Scientist: The surface in question is a patch of strands and neighboring loops on a phage tail terminator protein from Bacillaceae, and the binder meant to cover it is a 79-residue minibinder.

Target: MVSTIDVVRFLRTEFPDLNIYPIEYPLNSPINSNLVAISGNTEAKADVYPIVVQIKVRDDHPSKAEATSLRFRTLLEEKTNFMIGDVQVILIKSQNPLPLYMGKDFDGYYLYSNNFRFMINEGVRE

Starting binder: SFEEKLAKIGPELLEKEMGVEDPDAIVRVERKVNPNGSVNYWVKIILTSGEDVFVIFLESGVVLVEYNMEVAIVEVNLN

Backbone model:
């Protein structure tokens, strides 16, 4: 249905200035890299199902990481009624009122996490 | 009209699914054609608190009730 790569491609289109990768940081990735993972779903009702997309933001300063997290939230909550791959996204809701600070990684870089519920309509592709 | 019917049902579903009742809320209905050609009706409920709520009726009979950070998915027989 919707793959992690489909979500990454959509986000790269919306945020062409950001470094966005699926699941793991590539070798030699920039400090300011952002990871995308599908962290959960619930059972579909008819042809509508929610997926949970987690975006982890990394940066060398906590205010930069927080600002990027808020930037993801602001844009995604405004988008309605669009396509990812072959499916429609009806709307996106943030699961958290604010980005969650996750501490620092092994290299001392600051991490923030946002979870977004994408409401997917798989309607008939005809 | 069908839209007047949805304007009544939308707040009822909001109350049933989310426990929110606001008899003074402003209710607007918008017919939207989706990128895949299907038609949805978006019932916007503007609460007296200033919050916006959406009840979205899909062609399949599936309805999304959105309030705050929650979305409930229900099925409704409109006849």
């Amino acid at each position: 249905m919707v793959s992690t790569i489909d979500v990454v491609r959509f986000l790269r289109t919306e945020f062409p200035d950001l470094n966005i990768y699926p699941i793991e940081y590539p070798l030699n990735s920039p400090i300011n890299s952002n990871l995308v993972a599908i962290s959960g779903n619930t059972e579909a009702k008819a042809d509508v199902y929610p997926i949970v997309v987690q975006i982890k933001v990394r940066d060398d300063h906590p205010s930069k990481a927080e600002a990027t997290s808020l930037r993801f939230r602001t844009l995604l909550e405004e988008k309605t009624n669009f396509m990812i791959g072959d499916v429609q996204v009806i709307l996106i809701k943030s699961q958290n009122p604010l980005p969650l600070y996750m501490g620092k990684d092994f290299d001392g870089y600051y991490l923030y996490s946002n979870n977004f519920r994408f409401m997917i309509n798989e309607g008939v592709r005809e | 009209s069908f839209e007047e019917k949805l304007a009544k049902i939308g707040p009822e579903l909001l109350e049933k699914e989310m426990g929110v009742e606001d008899p003074d809320a402003i209710v607007r209905v918008e017919r939207k054609v989706n990128p895949n050609g299907s038609v949805n009706y978006w019932v916007k409920i503007i609460l007296t608190s200033g919050e916006d709520v959406f009840v979205i009726f899909l062609e399949s009979g599936v309805v999304l009730v959105e309030y705050n950070m929650e979305v409930a998915i229900v099925e409704v027989n409109l006849n």

Colleague: Every structure and binding change here is a computational prediction, not an observation.

Scientist: What does aspartate in place of the binder's Glu70, on strand 5, do?

Colleague: The starting binder has no reliable placement on the target, so its contacts are unknown. Predicted binding stays about the same, and the placement remains uncertain.

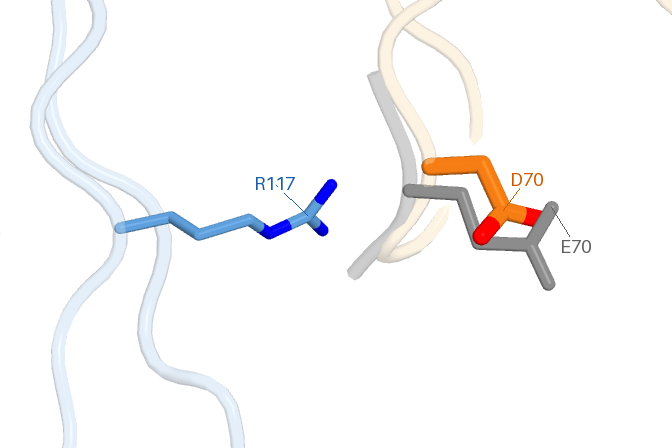
Aspartate (orange) in place of Glu70 (gray) is shown with target Arg117 (blue). In every panel, a dashed line is a polar contact in that particular model; the discussion ignores those that don't recur across predictions.

Scientist: And tyrosine in place of Val62, on strand 4, with threonine in place of Glu70?

Colleague: This design is predicted to bind about as well as the start, again without trustworthy contacts.

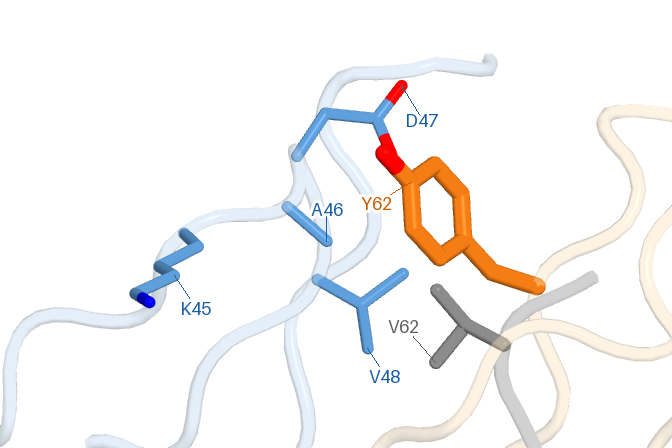
Tyrosine in place of Val62 is shown with target Lys45 through Val48.

Scientist: In the loops, methionine in place of Pro35 and aspartate in place of Met69?

Colleague: That is a poorer predicted binder. With no dependable pose, the cause is unclear.

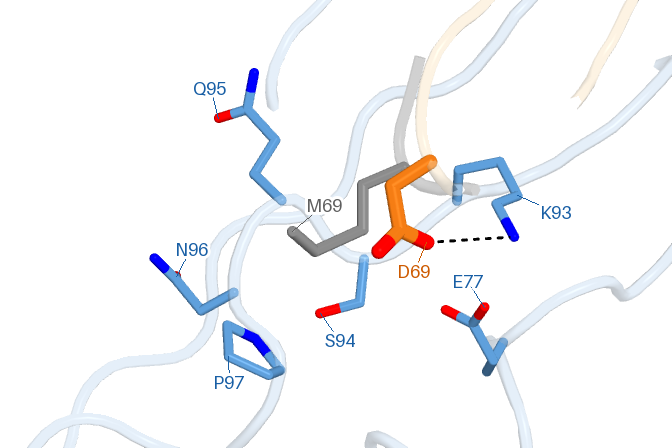
Aspartate in place of Met69 appears with target Lys93 and Gln95.

Scientist: What about lysine in place of Asp52, on strand 3, and tyrosine in place of Val71, on strand 5?

Colleague: The design is predicted to bind far better and replaces the start as the running best. It has a well-defined pose: Lys52 forms a salt bridge with target Glu78, and Tyr71 rests against target Pro50, Arg117 and Met119. Complementary charge and a broad ring could both help, but their contributions cannot be separated.

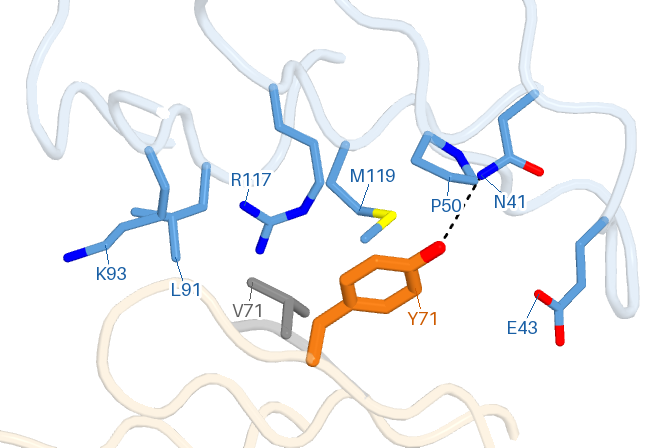
Tyrosine in place of Val71 appears with target Pro50, Arg117 and Met119.

Scientist: From there, phenylalanine in place of Tyr71?

Colleague: Tyrosine makes the contacts just described, and the substitution is expected to leave affinity about unchanged. Phenylalanine keeps them, suggesting the hydroxyl is dispensable. As with any tie, the running best stays.

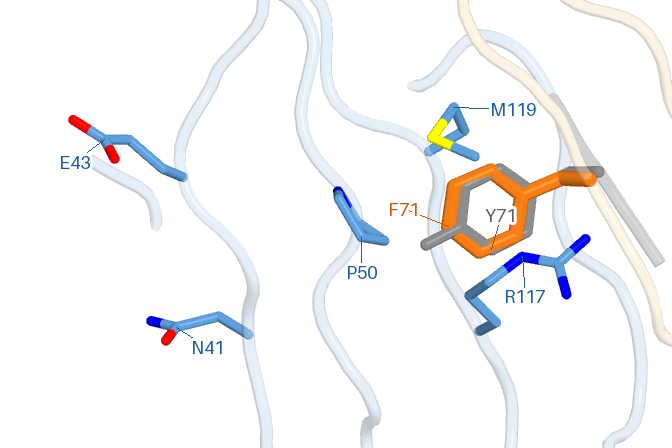
Phenylalanine in place of Tyr71 appears with target Pro50, Arg117 and Met119.

Scientist: Phenylalanine in place of Leu64, on strand 4?

Colleague: Leucine sits against target Ile90 and Met119. The design is predicted to bind worse. The ring keeps both and adds target Leu91, while binder Glu66 reaches target Lys93. Those gains do not explain the decline; perhaps the ring fits awkwardly.

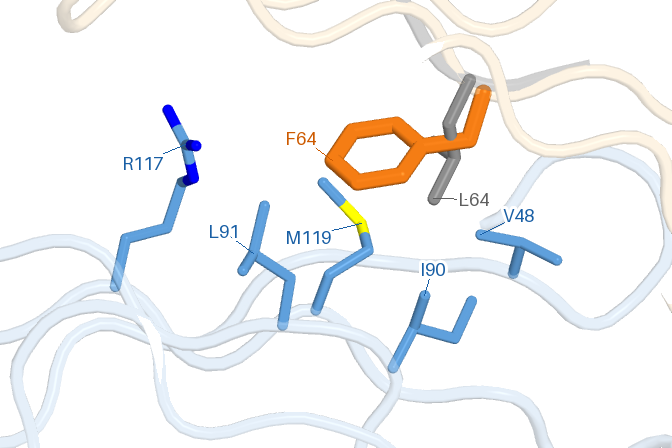
Phenylalanine in place of Leu64 appears with target Ile90, Leu91 and Met119.

Scientist: Aspartate in place of Asn40, on strand 2, with lysine in place of Ile73, on strand 5?

Colleague: Asn40 grazes target Gln88. Ile73 makes a backbone hydrogen bond to target Lys45 and nestles against Lys45, Val48 and Met119. This is a far poorer predicted binder, with no reliable pose. Putting charge on a hydrophobic patch is a plausible cause, though Asp40 may contribute.

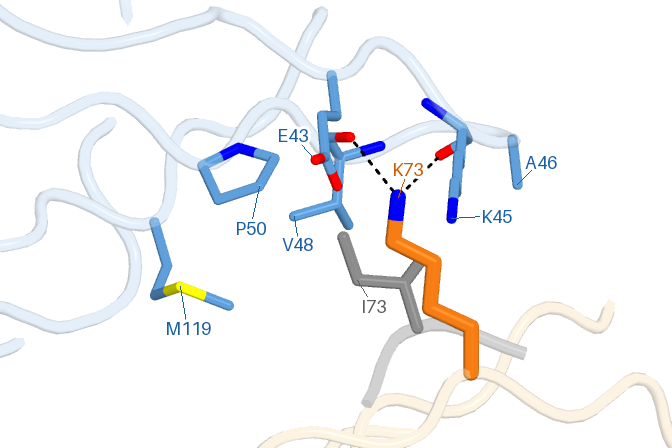
Lysine in place of Ile73 appears with target Lys45, Val48 and Met119.

Scientist: Farther along strand 5, arginine in place of Glu75?

Colleague: Glutamate only brushes target Ala46. Expected affinity hardly moves. Arginine is equally peripheral, which may be why reversing the charge matters little. Elsewhere, binder Val33 gains a backbone hydrogen bond to target Asn81.

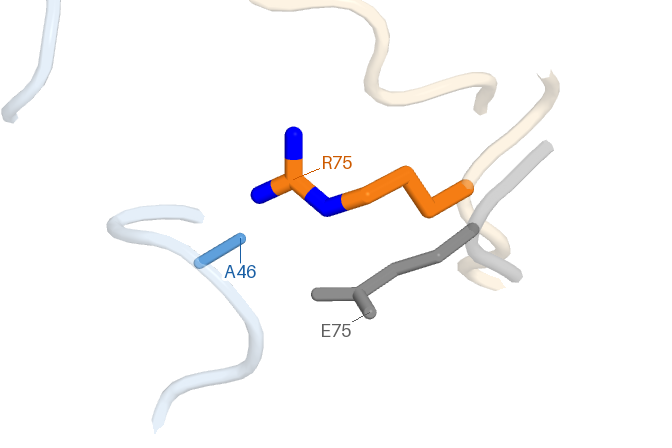
Arginine in place of Glu75 appears with target Ala46.

Scientist: Valine in place of Leu58, on strand 3?

Colleague: Leucine leans on target Ile90. The design is a comparable predicted binder. The shorter valine only skims target Val48, Ile90 and Asn121, so close packing here seems optional.

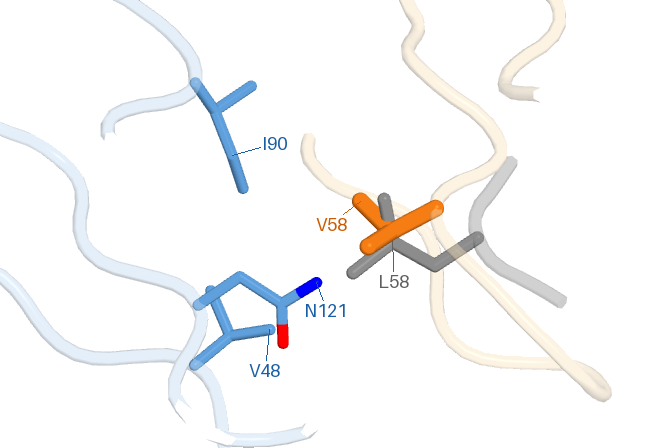
Valine in place of Leu58 appears with target Val48, Ile90 and Asn121.

Scientist: How about glycine in place of Asn34, on strand 1?

Colleague: Asparagine hydrogen-bonds to target Gln88 and touches Val124. Predicted binding is similar. Glycine scarcely reaches target Asn81, but binder Val33 and Pro35 gain contacts with that residue, possibly compensating.

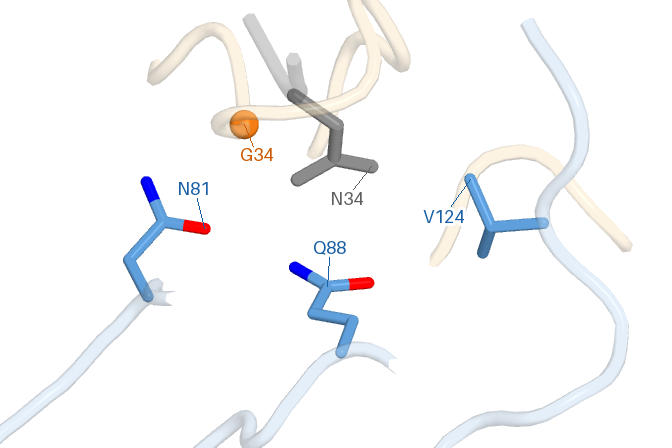
Glycine in place of Asn34 appears with target Asn81, Gln88 and Val124.

Scientist: Leucine in place of Glu12, on the first helix?

Colleague: Glutamate has no lasting target contact. The design is predicted to bind much the same, probably because leucine has none either.

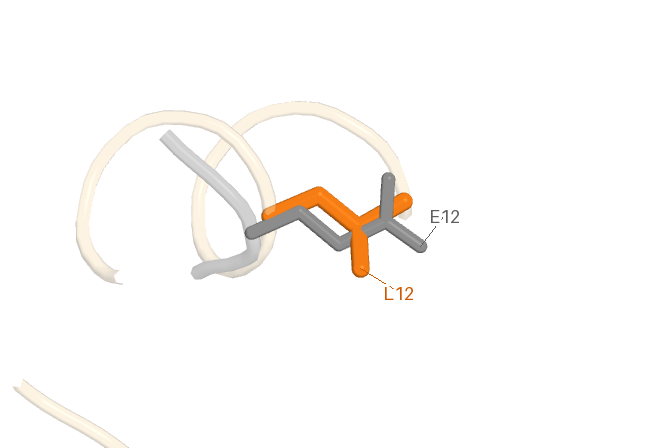
Leucine in place of Glu12 has no target residue close enough to draw.

Scientist: Aspartate in place of Trp42, on strand 2?

Colleague: Tryptophan lies against target Thr80 and Ile90. The substitution is expected to enhance affinity and joins the running best. Asp42 hydrogen-bonds to target Thr80 and Asn81. Binder Asn40 also engages Asn81, and binder Phe54 reaches target Leu91, although Tyr71 leaves target Arg117. This polar spot seems to suit a small hydrogen-bond acceptor better than a bulky ring.

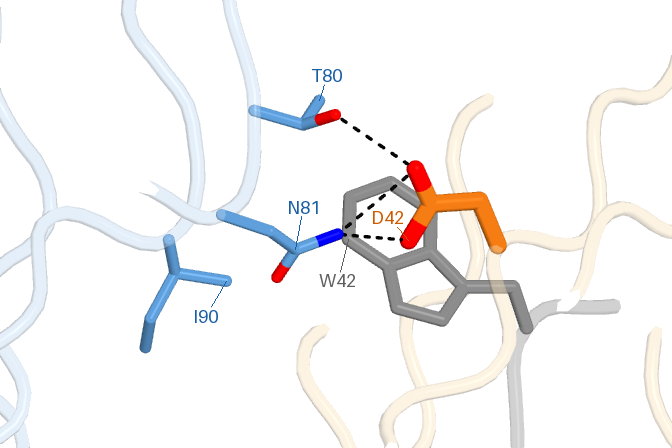
Aspartate in place of Trp42 appears with target Thr80, Asn81 and Ile90.

Scientist: Tyrosine in place of Phe54, on strand 3, and arginine in place of Glu66, on strand 4?

Colleague: Phe54 touches target Glu78 and Leu91. Glu66 lies against target Leu91 and Lys93, forming salt bridges with Lys93 and Arg117. The design is predicted to bind far worse and loses its defined pose. Arginine would probably repel those positive partners, but the tyrosine may share the blame.

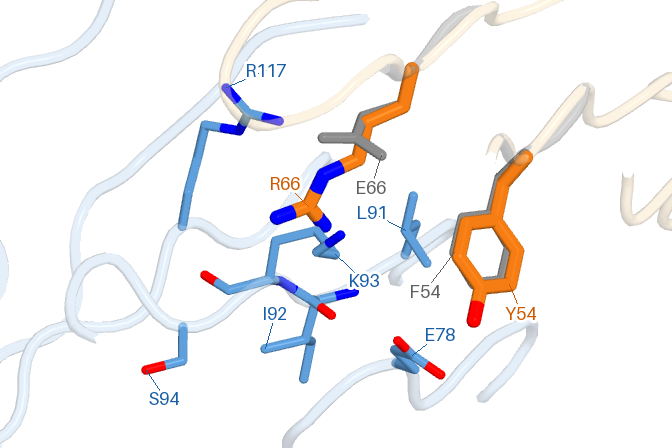
Arginine in place of Glu66 and tyrosine in place of Phe54 are laid onto the earlier pose, with target Glu78, Leu91, Lys93 and Arg117.

Scientist: And isoleucine in place of Phe54, with leucine in place of Met69?

Colleague: Phe54 spans target Glu78 and Leu91, while Met69 touches target Lys93 and Gln95 and makes a backbone hydrogen bond to Arg117. The pair is expected to reduce affinity. Ile54 loses Glu78, and Leu69 loses Gln95. The binder's salt bridges from Lys52 to Glu78 and from Glu66 to Lys93 disappear, as does Ile56's contact with target Leu91, though Tyr71 regains Arg117. The ring may support its neighbors, but neither substitution is tested alone.

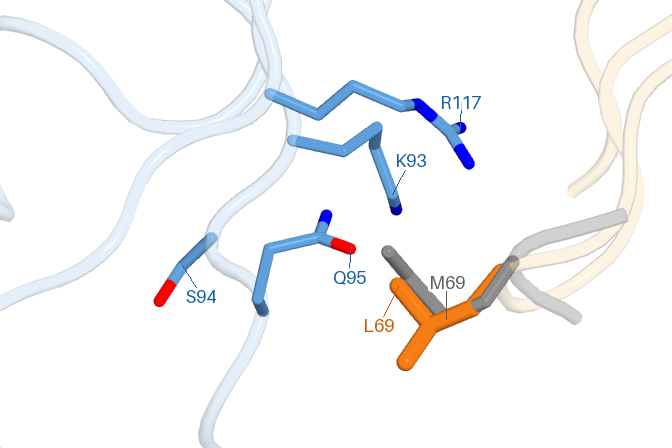
Leucine in place of Met69 appears with target Lys93, Gln95 and Arg117.

Scientist: What about glycine in place of Met69?

Colleague: That removes the side chain touching target Lys93 and Gln95. The result is a similar predicted binder. The backbone bond to target Arg117 survives and may be what matters. This hints that position 54 caused the previous decline.

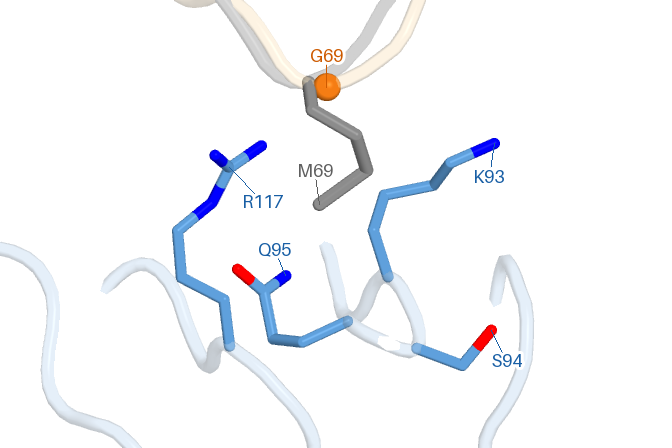
Glycine in place of Met69 appears with target Lys93, Gln95 and Arg117.

Scientist: Histidine in place of Glu70, with valine in place of Ile73?

Colleague: Glu70 grazes target Arg117; Ile73 now contacts target Lys45 and Val48. Expected affinity holds about level. Histidine finds no steady partner, and binder Met69 settles against Arg117. Valine preserves isoleucine's packing and backbone bond, so a smaller branched hydrophobe seems sufficient.

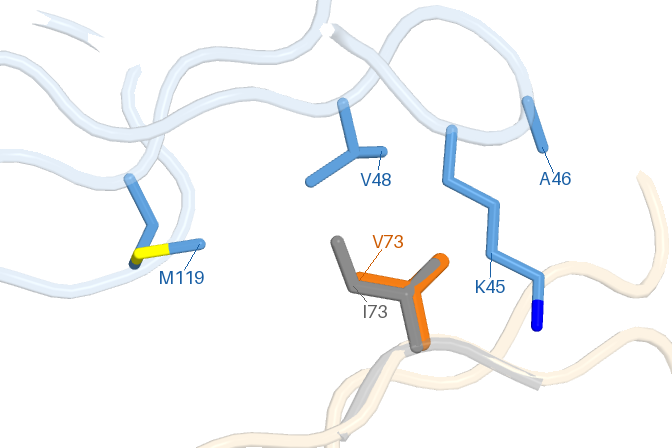
Valine in place of Ile73 appears with target Lys45 and Val48.

Scientist: Leucine in place of Tyr71?

Colleague: Tyrosine covers target Pro50 and Met119. The substitution is expected to reduce affinity sharply. Leucine still touches both, but binder Leu64 loses target Leu91, and Met69 loses target Lys93. Since phenylalanine is tolerated, a flat ring may seat the binder in a way hydrophobicity alone cannot.

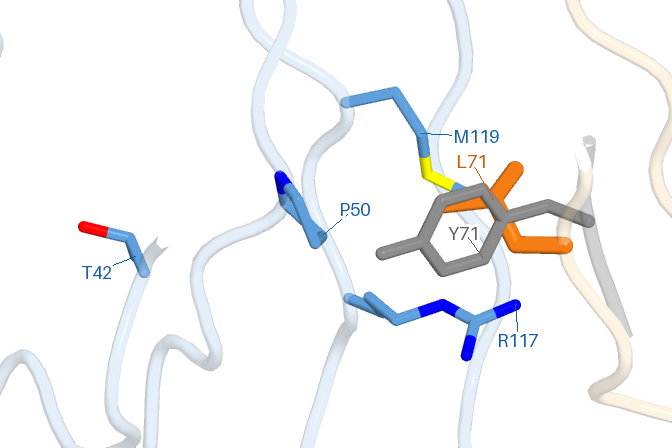
Leucine in place of Tyr71 appears with target Pro50 and Met119.

Scientist: Methionine in place of Pro35, by itself?

Colleague: Proline rests on target Met83. This design is a better predicted binder and becomes the running best. Methionine has no steady contact, but binder Lys32 and Asn34 gain hydrogen bonds to target Asn81, while Asp42 loses its bond there. Asn34 also meets Met83. Removing proline's rigidity may let the loop settle. The earlier decline with Met35 could reflect its companion Asp69 or the different background.

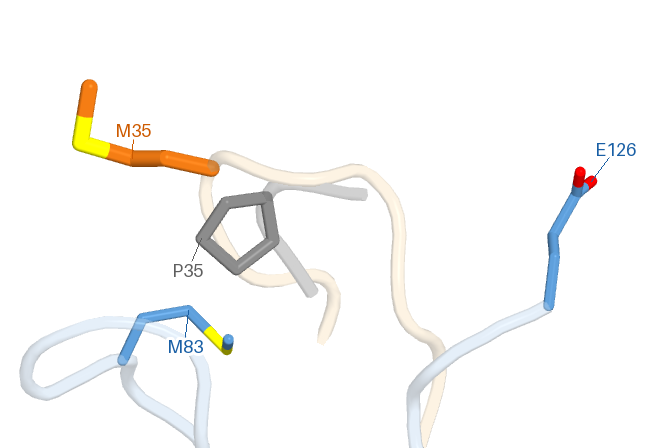
Methionine in place of Pro35 appears with target Met83 and Glu126.

Scientist: Alanine in place of Ile56, on strand 3, and glutamine in place of Tyr71?

Colleague: Ile56 covers target Ile90 and Leu91, and Tyr71 covers target Pro50 and Met119. The design is predicted to bind far worse. Alanine hardly reaches Ile90, and glutamine keeps only Met119. Binder Lys32 and Asn34 lose target Thr80 and Met83 respectively, and Phe54 shifts from target Glu78 to Thr80. Both substitutions remove hydrophobic surface, so either could be responsible.

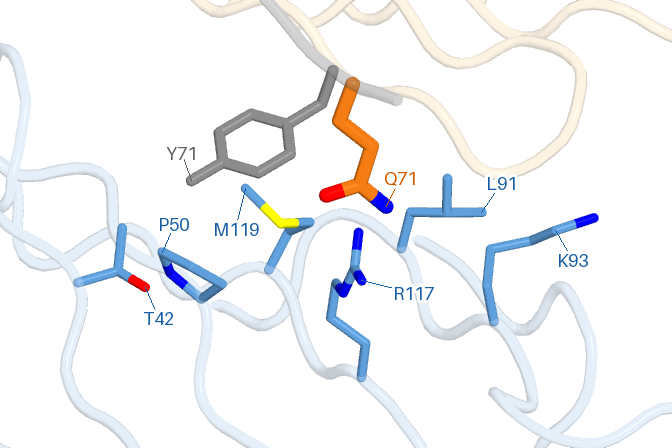
Glutamine in place of Tyr71 appears with target Pro50 and Met119.

Scientist: Which design ranks highest overall?

Colleague: The one carrying Met35, Asp42, Lys52 and Tyr71, a far better predicted binder than the start, with a confidently modelled interface.

Its sequence: SFEEKLAKIGPELLEKEMGVEDPDAIVRVERKVNMNGSVNYDVKIILTSGEKVFVIFLESGVVLVEYNMEYAIVEVNLN

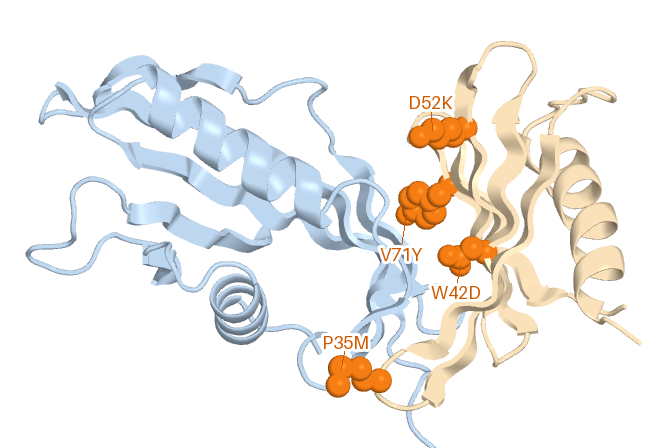
The whole complex shows the target in pale blue and the binder in pale orange, with side chains that differ from the start as orange spheres.

Scientist: So what does this target want from a binder?

Colleague: The predictions favor an aromatic ring at binder position 71, over target Pro50 and Met119. Around it they favor hydrophobic packing: Phe54, Ile56 and Leu64 across the target's Ile90 and Leu91 patch, and isoleucine or valine at 73 against target Val48. Binder positions 69 and 73 supply backbone hydrogen bonds.

They also favor matched charges, with Lys52 facing target Glu78 and Glu66 facing target Lys93 and Arg117. Near target Thr80 and Asn81, they prefer a small polar aspartate at 42, and methionine over proline in the loop at 35. The evidence for 52, 54, 56, 66 and 73 comes only from paired substitutions.

The clearest things to avoid are leucine at 71 and a bulky ring at 64. Less certainly, the predictions disfavor positive charge at 66 or 73, and smaller side chains at 54 or 56.